# Tuning a minibinder against a staphylococcal cupin

The target is a cupin type-2 domain-containing protein from Staphylococcus.

Target sequence: MPQTSNRFFKINELQHFSDDAAKKTIFYETRHSAGAVWCLKPGQSLPCHTHKDADDVWIVLQGEGTFFTNDNEQKPIKAGDIFVSFPGDAHGMTNTGDEDFVMLGFATPMPLDFNPYECTQ

Starting minibinder: MKELLEKLKENPGKALRLRRKAGDGSYKYVAFFTKKENGKTYFYLALYEEGESPYPNPSEVKEKYFEPYFLYFLASYPEILELE

Here is the predicted structure of the unmutated complex.
Amino acid sequence: MPQTSNRFFKINELQHFSDDAAKKTIFYETRHSAGAVWCLKPGQSLPCHTHKDADDVWIVLQGEGTFFTNDNEQKPIKAGDIFVSFPGDAHGMTNTGDEDFVMLGFATPMPLDFNPYECTQ
Amino acid sequence: MKELLEKLKENPGKALRLRRKAGDGSYKYVAFFTKKENGKTYFYLALYEEGESPYPNPSEVKEKYFEPYFLYFLASYPEILELE
Repeated sequence: MPQTSNRFFKINELQHFSDDAAKKTIFYETRHSAGAVWCLKPGQSLPCHTHKDADDVWIVLQGEGTFFTNDNEQKPIKAGDIFVSFPGDAHGMTNTGDEDFVMLGFATPMPLDFNPYECTQ
Repeated sequence: MKELLEKLKENPGKALRLRRKAGDGSYKYVAFFTKKENGKTYFYLALYEEGESPYPNPSEVKEKYFEPYFLYFLASYPEILELE
């Protein structure tokens, strides 16, 4: 789809879950930045990783879980929380709650690299 | 998943590739592959774009984390290409 088609989005229409794994719905992507909605059922995870040059912003919209980062640190996260992973910051999470988890993510600048990072998850 | 992992081990140097279409119509890829050195098998992933040299900056992944990273990318890269 051309990147100039739609600029107006509703989060409820971007929420898609999978029984097999976390689901990422990218709703826009340009040479400058990208945005996506992540949906995780209880027990599903995003593995830890880093980006070399990008800020990665996560905004929790629904549910609760556990955030994993550098030095085996863990933090509880819940709806209303905002956290930023700067270049080199490890970030991953597990839906450790009992309900569906929804998170909005933005990354800038593009292109976005991906570097696996071993966290205790 | 086990079947894909064993296929990669049996075919070092060949890649299992996932593909998605970006908003501008271009294709984006992630490749998963193995290399065998001194009797050990090493697992890698690499992001690349159409027209780039294959696998320009691979990252090593421990075998036990193959499935989590594969599923992570499958979440937005829906097309699985044949092993090459």

Every structure and every effect on binding described here was computed, not measured in an experiment.

## The binder's first strand and the target's Glu29

R20H made a poorer predicted binder than the starting design, which remained the parent sequence, the best design so far. Arg20, in the binder's first strand, had rested against the target's Ile26 and formed a salt bridge with its Glu29. The shorter, mostly neutral histidine lost the bridge and only grazed Ile26, suggesting that reach and charge mattered here.

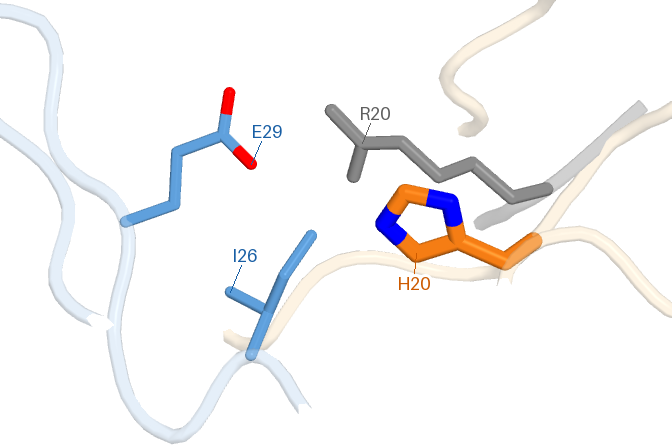
R20H beside the target's Ile26 and Glu29, with the old side chain in gray, the new one in orange and target residues in blue. Only one of the repeated predictions is pictured each time, with dashes for its possible hydrogen bonds; the description keeps to bonds found in a majority of the models.

A22F/E49R/Y65K/Y72F was also a poorer predicted binder. The binder's Phe22 gained contact with the target's Ile26 and Glu29, while Arg49 only brushed Glu29. In the binder's second helix, Lys65 lost the tyrosine's hydrogen bond to target Glu118, and Phe72 no longer met target Trp38 or His49. These losses may have outweighed the gains.

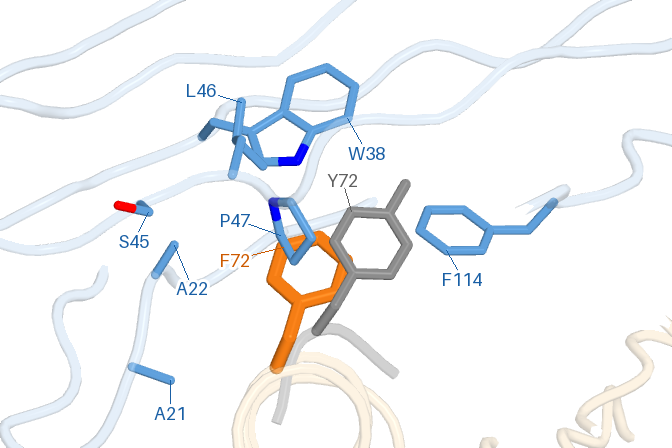
Y72F among the target's Ala22, Trp38, Leu46, Pro47 and Phe114.

Combining A22L/V61F/E63D gave a poorer predicted binder. The binder's Phe61 touched target Pro116 as valine had, Leu22 hardly reached the target, and position 63 made no lasting contact before or after. Elsewhere, the second helix lost contact with the target's Pro47 through Pro68 and Ala21 through Leu71, but the contacts did not single out a cause.

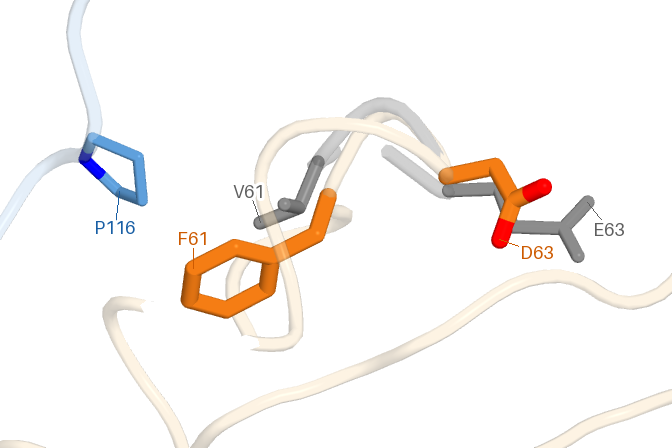
V61F and E63D, shown with the target's Pro116.

On its own, A22F produced a poorer predicted binder. The ring lay against the target's Ile26, Tyr28 and Glu29, where alanine had made little contact. However, the binder's Pro68 and Leu71 lost their partners, and its Tyr69 lost a hydrogen bond. A bulky ring on this strand may have improved the local fit while unsettling the helix.

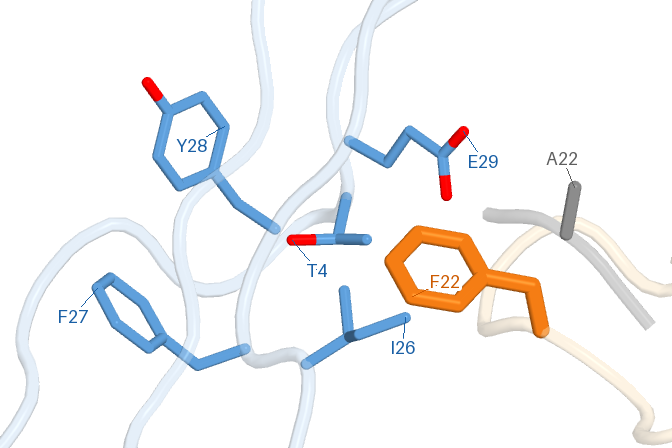
A22F near the target's Ile26, Tyr28 and Glu29.

## The Phe114 patch and its polar flanks

The K62I/Y69F/F73Q variant was a far poorer predicted binder. In the binder, Ile62 could not keep lysine's salt bridge to target Glu118. Phe69 preserved the ring contacts but lacked the hydroxyl that had bonded to the target backbone at Cys48 and Tyr117. Polar Gln73 largely withdrew from target Phe114. Any of these losses could have contributed.

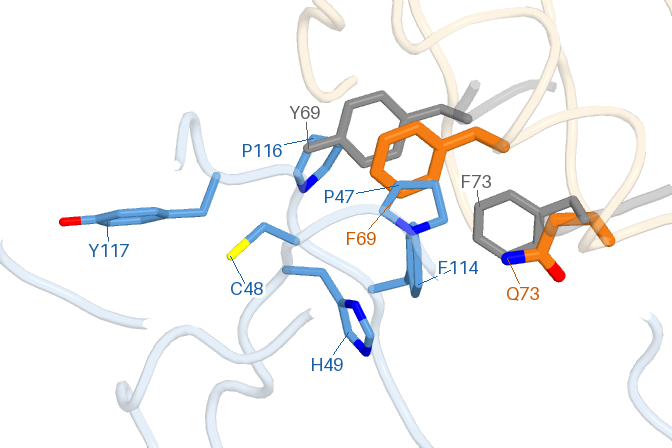
Y69F and F73Q with the target's Pro47, Cys48, Phe114, Pro116 and Tyr117.

R20F/A22H/G23H/E60Y likewise yielded a much poorer predicted binder. The binder's His22 hydrogen-bonded to target Glu29, and its His23 met target Tyr28 and Glu29, but neither Phe20 nor Tyr60 found a stable partner. As with R20H, removing the arginine's salt bridge was a plausible cost.

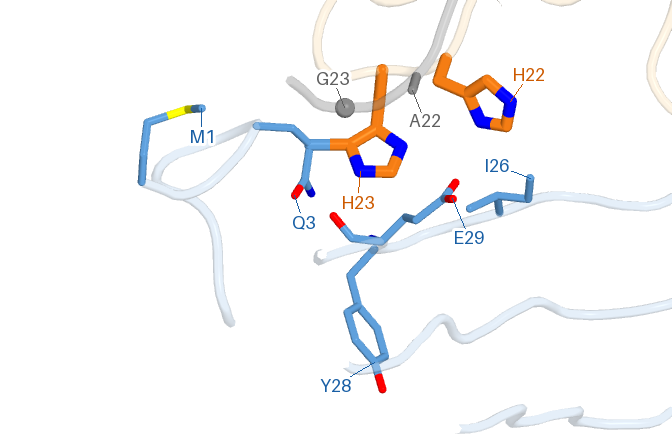
G23H and A22H near the target's Gln3, Tyr28 and Glu29.

With L45V/L47K/F73W, the design became a poorer predicted binder. All three binder positions still touched target Phe114, and Lys47 added a hydrogen bond to the backbone of target Leu112. Meanwhile, the binder's Tyr69 lost its bonds to the target backbone. Resizing these side chains and placing a charge beside a hydrophobic ring may have disturbed the fit.

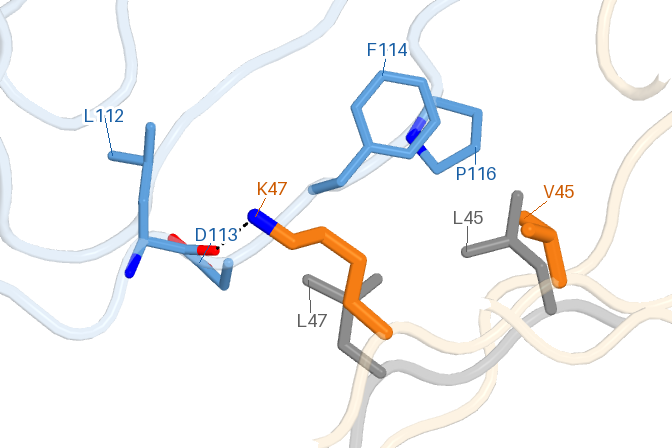
L47K and L45V beside the target's Leu112, Phe114 and Pro116.

A far poorer predicted binder came from K62R/K64N/F73V. The binder's Arg62 kept the salt bridge to target Glu118, and Asn64 gave up only a faint contact with that residue. Val73, however, no longer reached target Phe114. Losing this aromatic pairing seems the likeliest cause, although F73V was not tested alone.

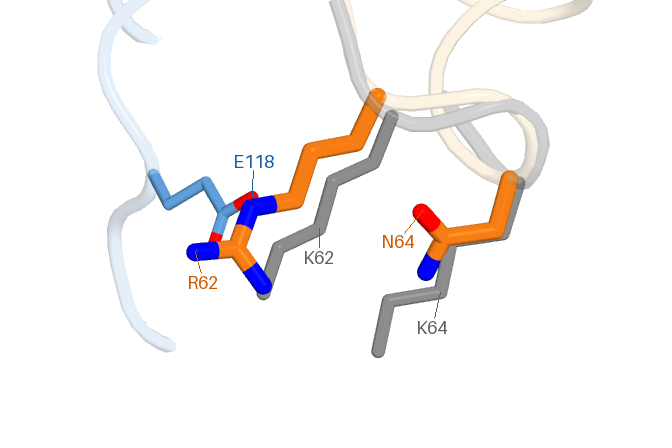
K62R and K64N with the target's Glu118.

L47I was neither a better nor a poorer predicted binder, and the parent sequence kept its leucine. Both side chains reached target Phe114 from the binder's third strand, so the site appeared to tolerate a similarly sized hydrophobic residue with different branching.

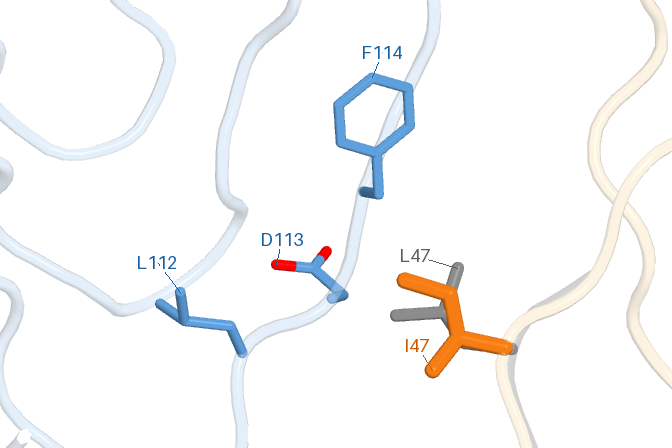
L47I beside the target's Leu112, Asp113 and Phe114.

L5R/A22L/S59V made a better predicted binder and became the parent sequence. In a binder loop, Val59 kept serine's contact with target Pro116, offering a nonpolar surface that may suit the proline ring better. The binder's Leu22 met target Met1, while Arg5 stayed off the interface. Binder Lys28 also gained a salt bridge to target Glu29, and binder Ala75 formed a backbone-to-backbone hydrogen bond with target Lys24, although some contacts with the target's Pro116 and Glu118 faded. No single mutation could be credited.

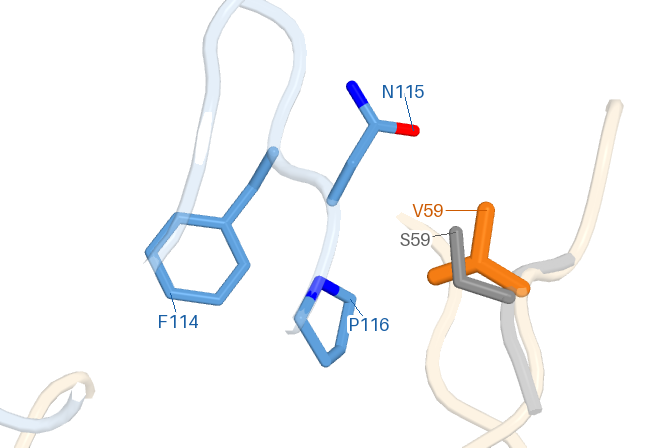
S59V next to the target's Phe114, Asn115 and Pro116.

## The second helix and the target's Trp38

Against this new parent sequence, L22Y/Y69F/A75Q was a far poorer predicted binder. The binder's Tyr22 and Gln75 made hydrogen bonds to the target's Glu29 and Ser18, respectively. Yet Gln75 lost alanine's contact with target Trp38 and its backbone bond to target Lys24, and Phe69 again lacked tyrosine's hydrogen bonds. A small residue at 75 may let the helix sit closer.

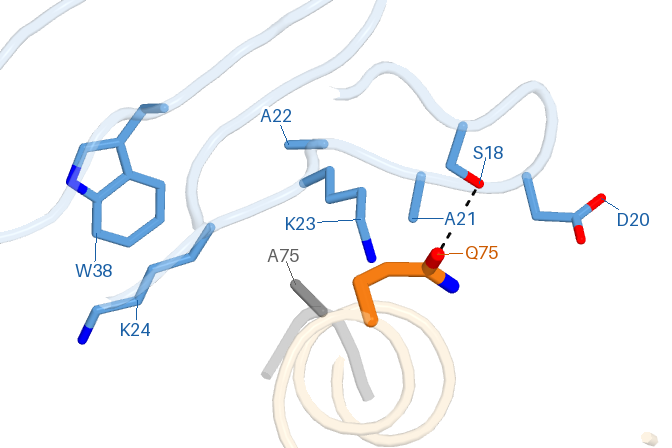
A75Q among the target's Ser18, Ala21, Lys23, Lys24 and Trp38.

K28L/P68Q/A75K also gave a much poorer predicted binder. The variant could not be placed reliably on the target, so its contacts are unknown. The mutations removed the charge that had paired with target Glu29, replaced the proline facing target Pro47, and put a long, charged chain where alanine had sat beside target Lys23 and Trp38.

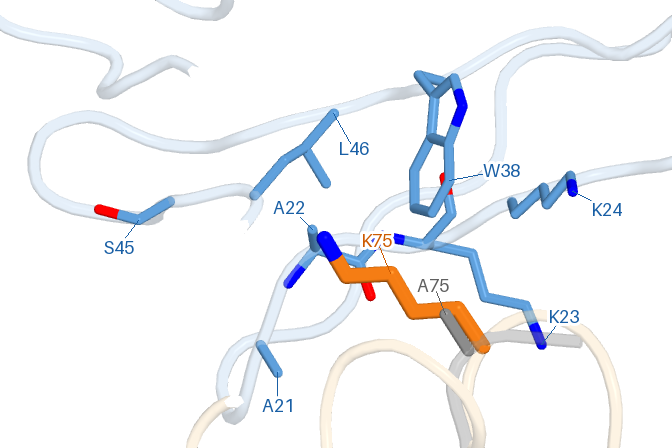
A75K near the target's Lys23, Lys24 and Trp38, with the variant laid onto the parent sequence's pose.

The single mutation Y72T made a far poorer predicted binder. The binder's Tyr72 had spanned the target's Trp38, Leu46, Pro47, His49 and Phe114, whereas threonine reached only Trp38 and Pro47. Its helix neighbors Pro68, Leu71 and Ala75 lost interactions too, suggesting that the large ring anchored this whole stretch.

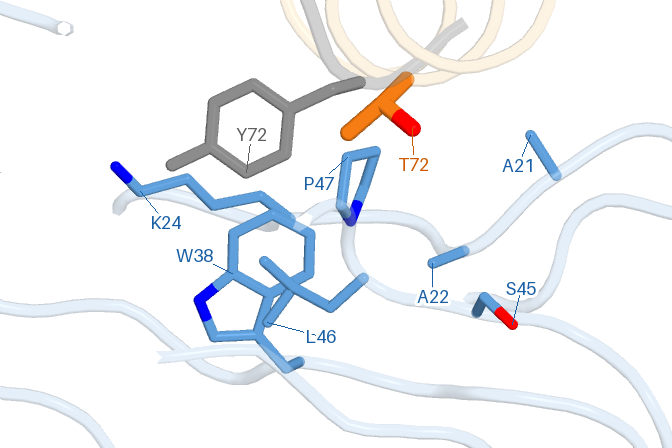
Y72T facing the target's Trp38, Leu46 and Pro47.

G23V/K28E/E60W/Y72M was a much poorer predicted binder as well. The binder's flexible Met72 retained only the target's Pro47 and Phe114, and its Glu28 replaced a salt bridge with a like charge near target Glu29. Binder Val23 and Trp60 merely skimmed the surface. Both the missing ring and the repulsion probably hurt, and the parent sequence stayed unchanged.

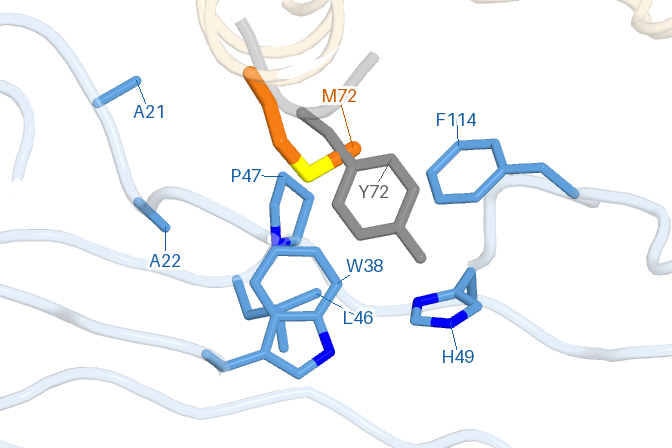
Y72M with the target's Trp38, Leu46, Pro47, His49 and Phe114.

## The target's Pro116 and Glu118

V61F alone gave a better predicted binder and was carried forward. In the parent sequence, the binder's Val61 had only grazed target Pro116. The larger phenylalanine settled against it, as aromatic rings often do with proline. Binder Tyr72 gained a hydrogen bond to target His49 while leaving Leu46, and binder Tyr69 lost its bonds to the target backbone, so those were apparently not essential. The same mutation had appeared in the poorer A22L/V61F/E63D variant, where Asp63 or the different background may have masked its benefit.

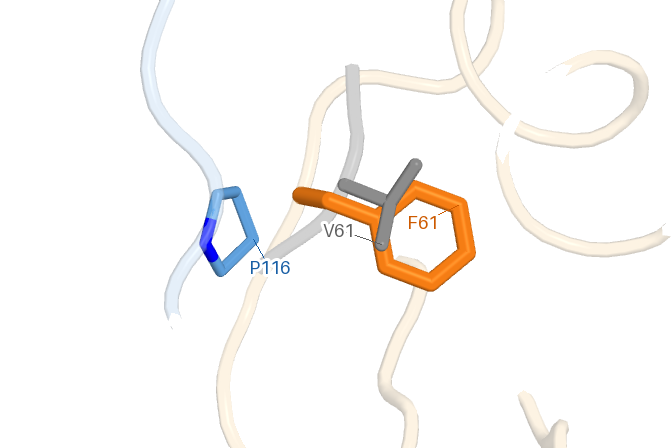
V61F beside the target's Pro116.

Adding K36E/P56A/Y65F/P78N produced a better predicted binder, and all four mutations were kept. The binder's Phe65 stayed against target Glu118 without tyrosine's hydrogen bond, and neighboring Lys64 gained a salt bridge to that glutamate. Binder positions 36, 56 and 78 had no lasting target contact before or after, so the contacts explained this result only in part.

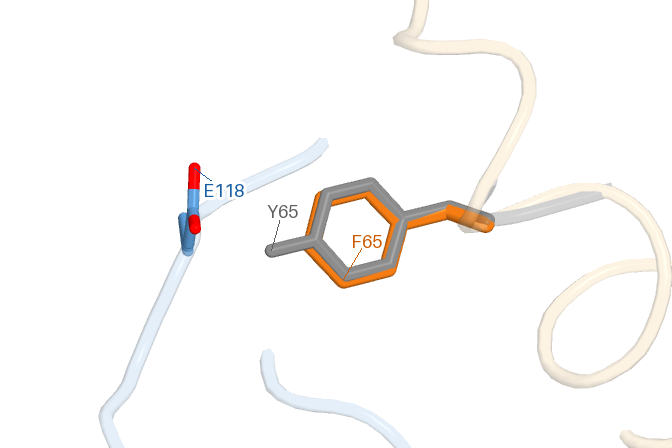
Y65F beside the target's Glu118.

## The whole interface

The best design carried L5R/A22L/K36E/P56A/S59V/V61F/Y65F/P78N. It was a far better predicted binder than the starting design, with a confidently modelled interface.

Final sequence: MKELREKLKENPGKALRLRRKLGDGSYKYVAFFTKEENGKTYFYLALYEEGESPYANPVEFKEKFFEPYFLYFLASYNEILELE

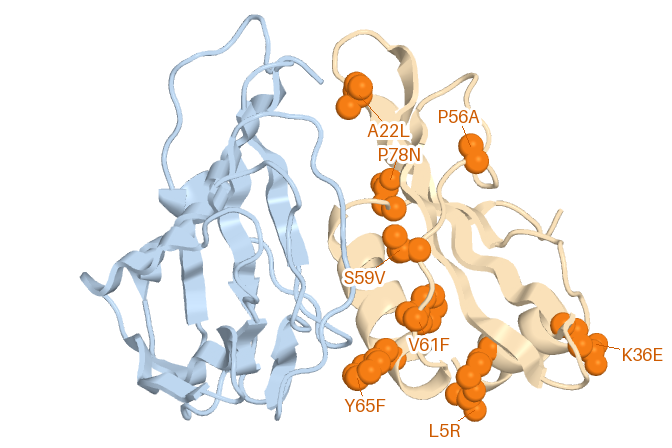
The final complex, with the target in pale blue, the binder in pale orange and side chains that differ from the start as orange spheres.

The predictions favor a binder that covers the target's Trp38, Pro47, Phe114 and Pro116 with aromatic and other hydrophobic side chains. On the binder, the clearest case is a large ring at 72, supported by Tyr69 and Phe73, with Leu45 and either leucine or isoleucine at 47 against target Phe114. Binder Phe61 suits target Pro116, as Val59 may, and a small Ala75 appears to help the helix approach target Lys24.

Around this core, the predictions favor positive charges facing the target's glutamates: binder Arg20 and Lys28 for Glu29, and binder Lys62 and Lys64 for Glu118, with a ring at 65 alongside. Single mutations argue against shrinking the binder's Tyr72, shortening Arg20 or placing phenylalanine at 22. Combined mutations argue, less directly, against a small or polar residue at 73, a long one at 75 and a negative charge at 28. New contacts at the edge were generally not worth a looser predicted fit along the second helix.